# Antibody variants against a DUF3240 protein

The starting design is an antibody Fv set against a DUF3240 domain-containing protein from Pseudomonadota, lying across two helices and a neighbouring loop.

Target sequence: MPDVLLTLIMPDDIAQHVEDLLLSRPDLVPGFTVSAAEGHGSVVPLVEDTELVAGHAPRTVIRTVGPETAKREVLALIKREMPNANVFYWLIPIIEAKHI

Starting design: VH: EVQLQQSGPELVKPGASVKISCKASGYTSTSSLMNWVKQSHGKSLEWIGDIFPNSGKTSYNQKFKARATLTVDKSSSTAYMELRSLTSEDSAVYYCVKEVYNRKYGETDFVWGTGTTVTVSS VL: DIVMTQSPASLAVSLGQRATISCRASKSLELLDVNLLHWYQQKPGQPPKLLIYLASNLASGVPVRFSGSGSGTDFTLNIHPVEEEDVATYYCQHTLEYPLTFGSGTKLEIK

All structures and binding effects described here come from model predictions, not from experiments. Numbering is sequential along each chain. H: and L: mark the antibody's heavy and light chains, and target residues have no prefix.

In CDR-H2, H:F52 rests on L21, S24 and E81, and H:K57 forms a salt bridge with E81. CDR-H3 reaches the loop around D27 through H:Y101 and H:R103. The light chain follows the helix running from T69 to E81. Each variant is built on, and compared with, the best design so far, called the template.

## Heavy-chain CDR1 and CDR2

H:F52I is predicted to be tolerated, with no real gain, so the template stays. The phenylalanine packs against L21, S24 and E81, whereas the smaller isoleucine only grazes them. The contacts do not explain why this loss costs so little.

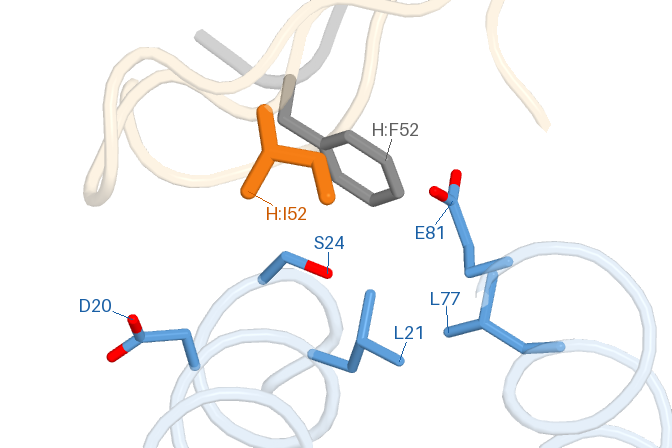
H:F52I beside D20, L21, S24, L77 and E81, with the old side chain gray, the new one orange and target residues blue. Dashes in these pictures mark polar contacts in a single prediction; the description keeps to bonds found in a majority of the models.

H:S55I is predicted to strengthen binding and enters the template. Serine has no steady contact with the target, while isoleucine reaches D20 on the helix. The larger nonpolar side chain probably helps by covering surface that serine leaves open.

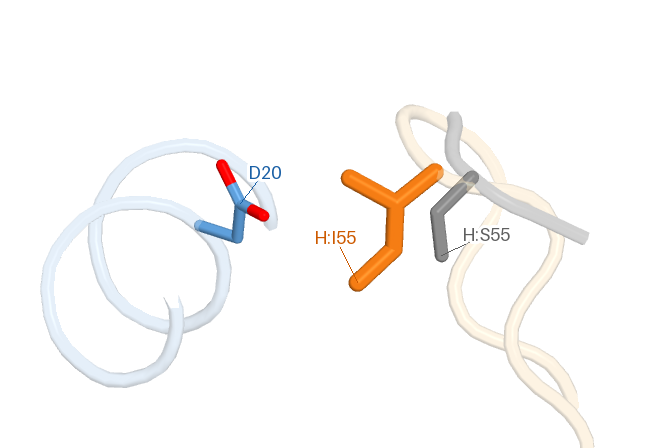
H:S55I next to target D20.

H:L33F ranks lower and is dropped. Leucine only brushes R25 and R80; phenylalanine packs on L21 and E81, but the pose shifts. H:F52 trades L77 and E81 for D20, H:S31 leaves P26 to hydrogen-bond with the backbone of L23, and L:D33 gains a salt bridge to R72. The ring seems to displace a better arrangement, despite these new contacts.

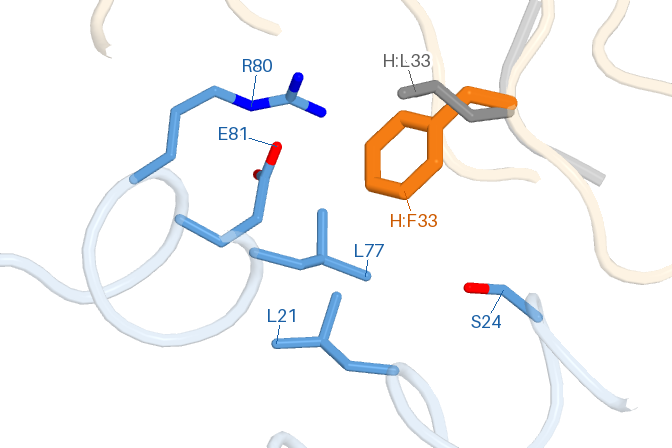
H:L33F near L21, S24, L77, R80 and E81, with the old binder laid onto the new pose.

H:S32T is expected neither to help nor to hurt, and is not kept. Serine makes only glancing contact with S24, R25 and D27. Threonine packs on R25 and forms a backbone-to-backbone hydrogen bond with S24, without an evident net benefit.

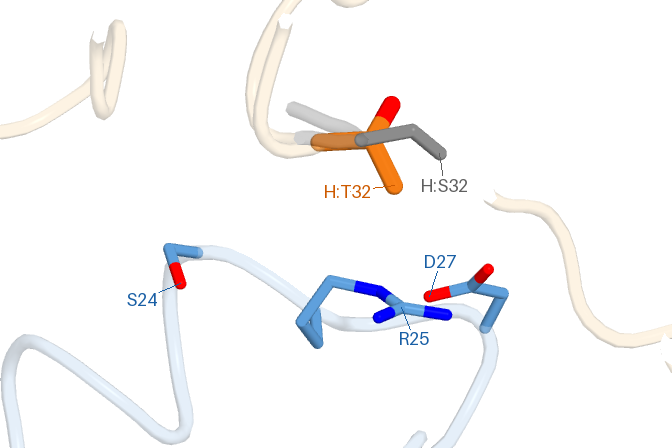
H:S32T alongside S24, R25 and D27.

## The CDR3 loops and CDR-L1

L:T95L is predicted to weaken binding, so threonine remains. The backbone of L:T95 hydrogen-bonds to R80, but leucine hardly meets that residue, and H:S31 also loses its packing on P26. A bulkier side chain may keep CDR-L3 from settling against the helix.

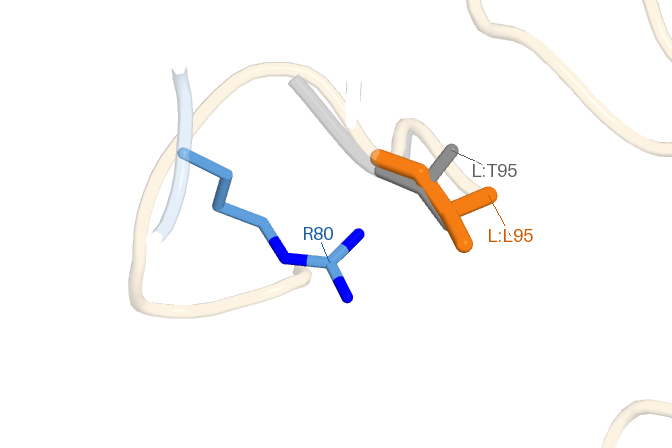
L:T95L beside target R80.

H:Y101K is predicted to be severely damaging and is discarded. Tyrosine packs against D27, L28, P67, T69 and A70, with a hydrogen bond to T69 and another from its backbone to D27. With lysine, the antibody cannot be placed reliably on the target. A flexible, charged chain is probably a poor substitute for a flat ring spanning this partly nonpolar patch.

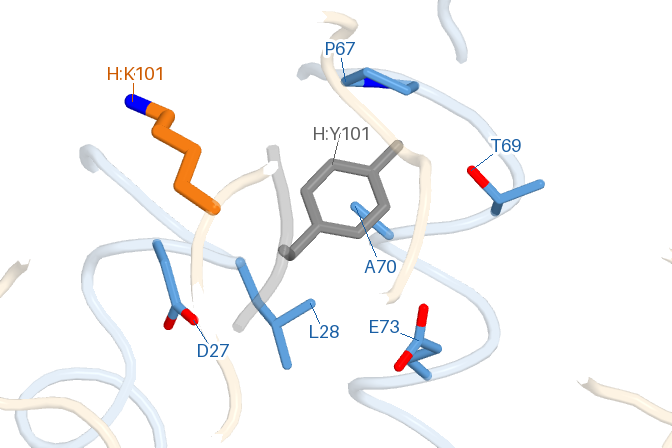
H:Y101K laid onto the template's pose, with D27, L28, P67, T69, A70 and E73.

H:Y101V/L:Y98H ranks below the template and is set aside. Valine keeps the backbone bond to D27 and the packing on D27 and L28, but falls short of P67, T69 and A70. Histidine, like L:Y98, packs on R80 and hydrogen-bonds to E81, though it no longer packs on E81. L:L54 gains contact with E73. Both smaller side chains give up packing, so either could account for the decline.

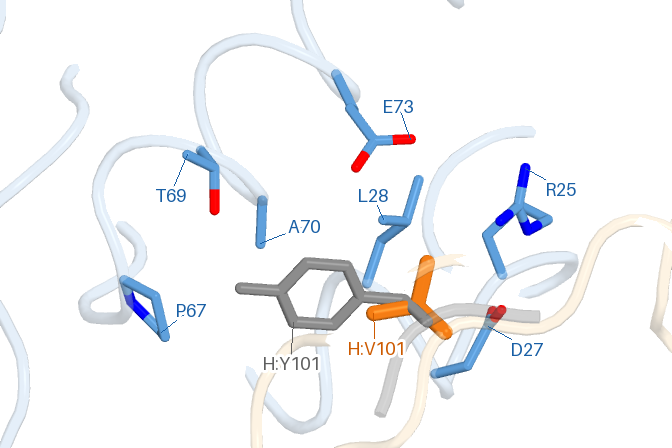
H:Y101V among R25, D27, L28, P67, T69, A70 and E73.

L:L32Y/L:D33P leaves predicted binding about the same, and the template stands. Tyrosine retains the backbone bond to R72 but loses leucine's packing on L75 and Y89. Proline packs on R72, which aspartate only skims. Elsewhere, L:V34 loses R72 and L:T95 loses its bond to R80, so that bond alone may not explain the earlier preference for threonine.

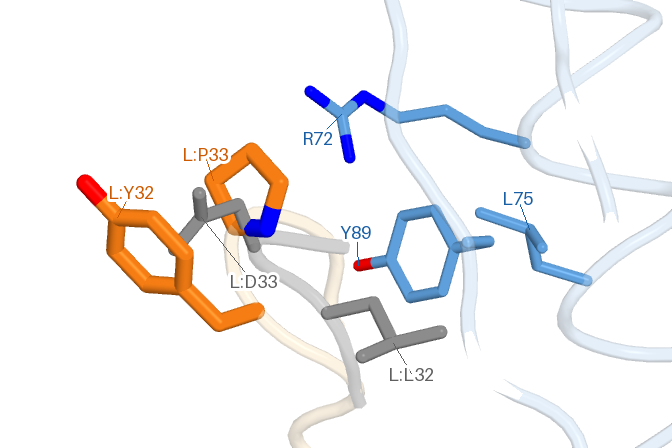
L:L32Y/L:D33P with R72, L75 and Y89.

H:T108Y/L:T95S is expected to hurt badly and is not adopted. In the template, H:T108 hydrogen-bonds to E73 and the L:T95 backbone to R80; the variant has no dependable pose. Crowding by the large tyrosine is plausible, but its effect cannot be separated from that of the serine.

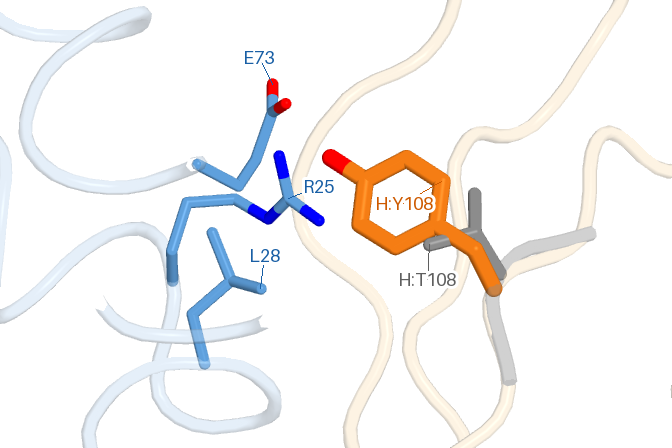
H:T108Y near R25, L28 and E73.

H:Y101R ranks far lower, and tyrosine stays. As with lysine, no trustworthy pose emerges to replace the ring's contacts from D27 across to A70. Although D27 and E73 are nearby, positive charge apparently cannot make up for the tyrosine's shape and packing.

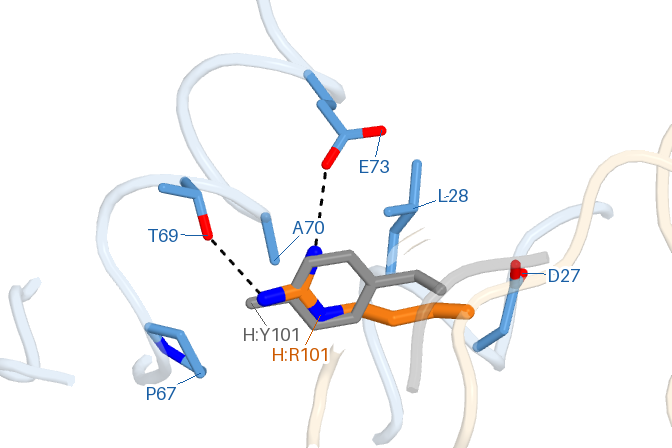
H:Y101R with D27, L28, P67, T69, A70 and E73.

## CDR-H1 and the target loop

H:S32G is predicted to be advantageous and joins H:S55I in the template. Glycine, like serine, lies only lightly against S24, R25 and D27, but the contacts around it change. H:F52 gains packing on R25, H:I55 on S24 and H:V100 on D27, while H:E99 loses R25. Removing the side chain may give the backbone the room or flexibility to seat these neighbours better.

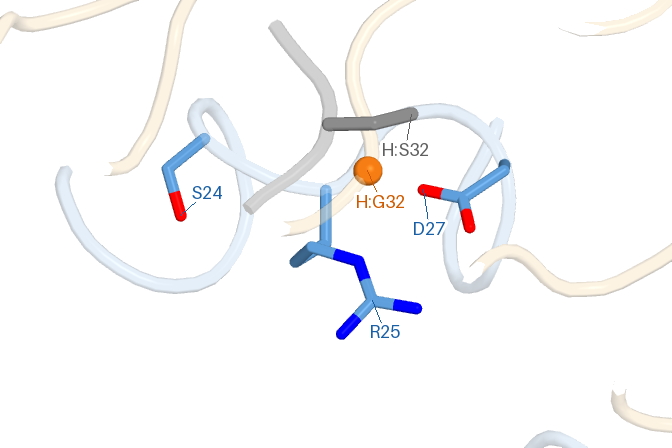
H:S32G beside S24, R25 and D27.

H:S31I/L:T95W is predicted to weaken binding and is left behind. Isoleucine packs on P26 just as serine does, while tryptophan loses the backbone bond to R80 and scarcely reaches it. This resembles L:T95L and suggests that bulk is unwelcome there, although H:S31I may contribute too.

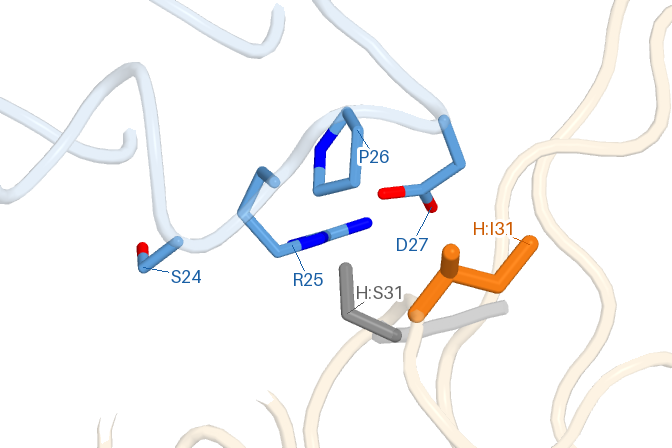
H:S31I near S24, R25, P26 and D27.

H:G32A is expected to hurt, so glycine is retained. Alanine still grazes R25 and D27 but loses the faint contact with S24, which explains little by itself. Since threonine matches serine and both serine and alanine trail glycine, the position seems to favor having no side chain.

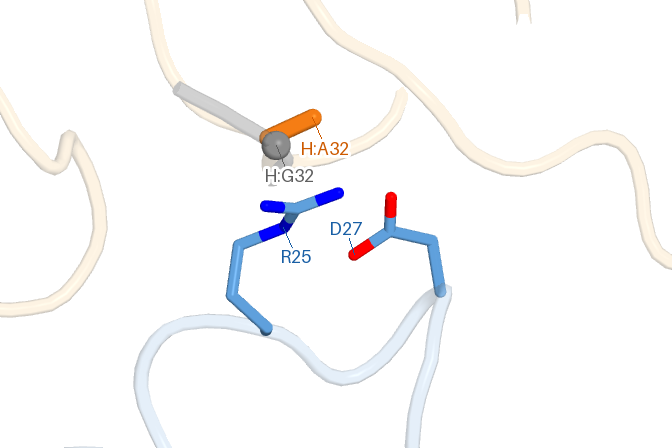
H:G32A next to R25 and D27.

## CDR-L1 along the helix

L:L31E is predicted to be tolerated without improving on the template, and is not kept. Leucine packs on A76 and K79, and glutamate on K79 alone. The opposite charges form no salt bridge in the modelled complex.

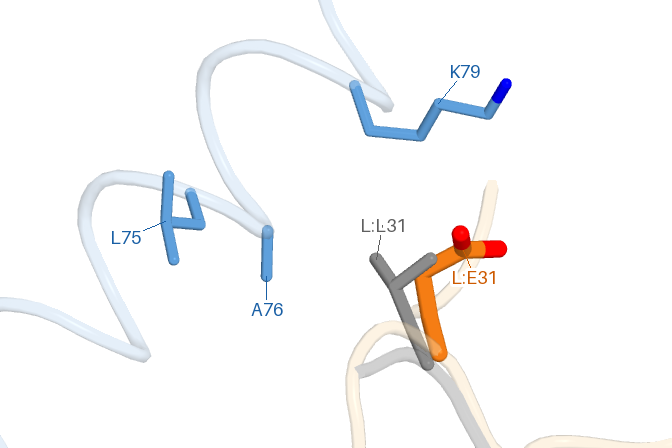
L:L31E with L75, A76 and K79.

L:L32V/L:V34L ranks higher and becomes the template. Valine preserves the backbone bond to R72 and the packing on L75 and Y89, and adds packing on R72. The longer L:L34 extends from R72 to E73. L:D33 now packs on R72 and H:R103 on D27, while H:Y101 loses both its hydrogen bond and its packing with T69. Redistributing nonpolar bulk probably fits the loop to the helix better, though neither change can be credited alone.

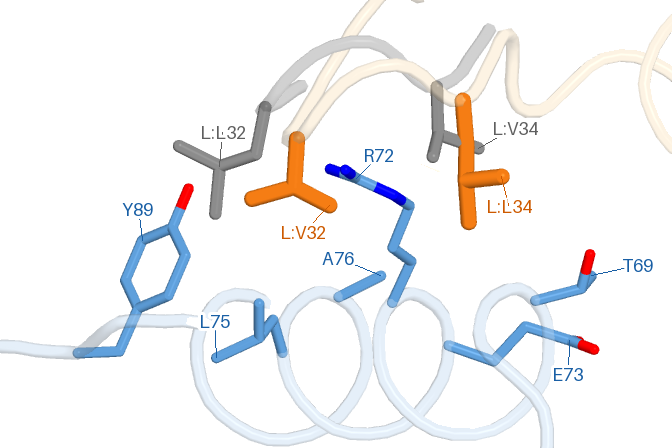
L:L32V/L:V34L against T69, R72, E73, L75, A76 and Y89.

On this template, L:L31E again makes no clear difference to predicted binding, and leucine stays. This time glutamate keeps both of leucine's contacts, A76 and K79. The position appears to accept either a nonpolar or an acidic side chain.

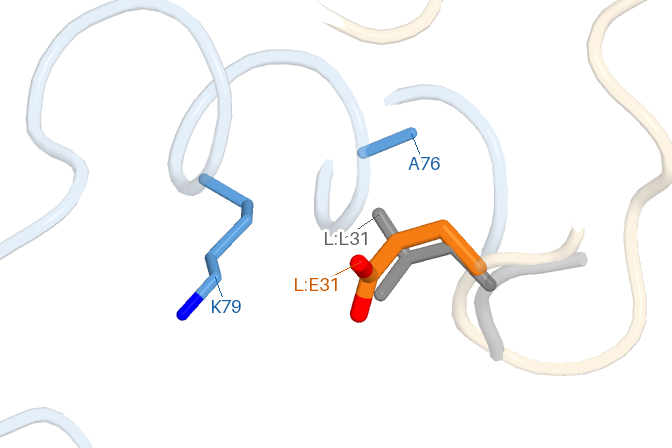
L:L31E beside A76 and K79.

## The whole interface

The best design carries H:S32G/H:S55I/L:L32V/L:V34L. It ranks far higher than the start, and its interface is predicted with confidence.

Final design: VH: EVQLQQSGPELVKPGASVKISCKASGYTSTSGLMNWVKQSHGKSLEWIGDIFPNIGKTSYNQKFKARATLTVDKSSSTAYMELRSLTSEDSAVYYCVKEVYNRKYGETDFVWGTGTTVTVSS VL: DIVMTQSPASLAVSLGQRATISCRASKSLELVDLNLLHWYQQKPGQPPKLLIYLASNLASGVPVRFSGSGSGTDFTLNIHPVEEEDVATYYCQHTLEYPLTFGSGTKLEIK

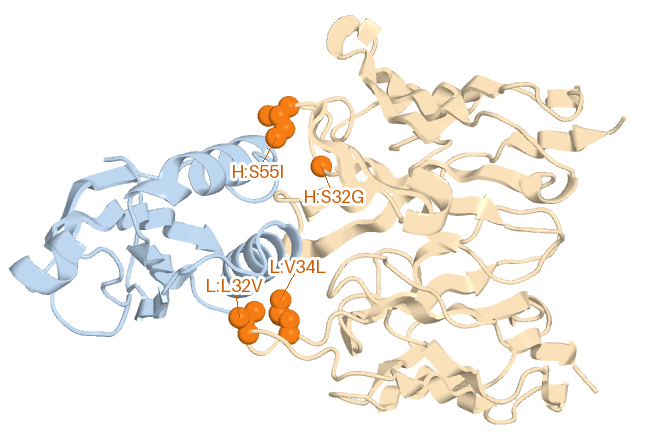
The final complex, with the target pale blue, the binder pale orange and side chains that differ from the start as orange spheres.

At the target loop, the predictions favor tyrosine at H:101, packed on D27, L28 and A70. Its hydrogen bond to T69 appears dispensable. They also favor glycine at H:32, whose backbone bonds to D27 in the final model, and isoleucine over serine at H:55, where it ends up against S24.

Along the T69–E81 helix, they favor the aliphatic pair L:V32 and L:L34 around R72, and threonine at L:95 beside R80. H:T108 bonds to E73, L:Y98 to R80 and E81, and H:K57 pairs with E81, though none of these three is tested alone. H:52 accepts phenylalanine or isoleucine, and L:31 leucine or glutamate.

The predictions argue against lysine or arginine at H:101, phenylalanine at H:33, even a small side chain at H:32, and bulky residues at L:95.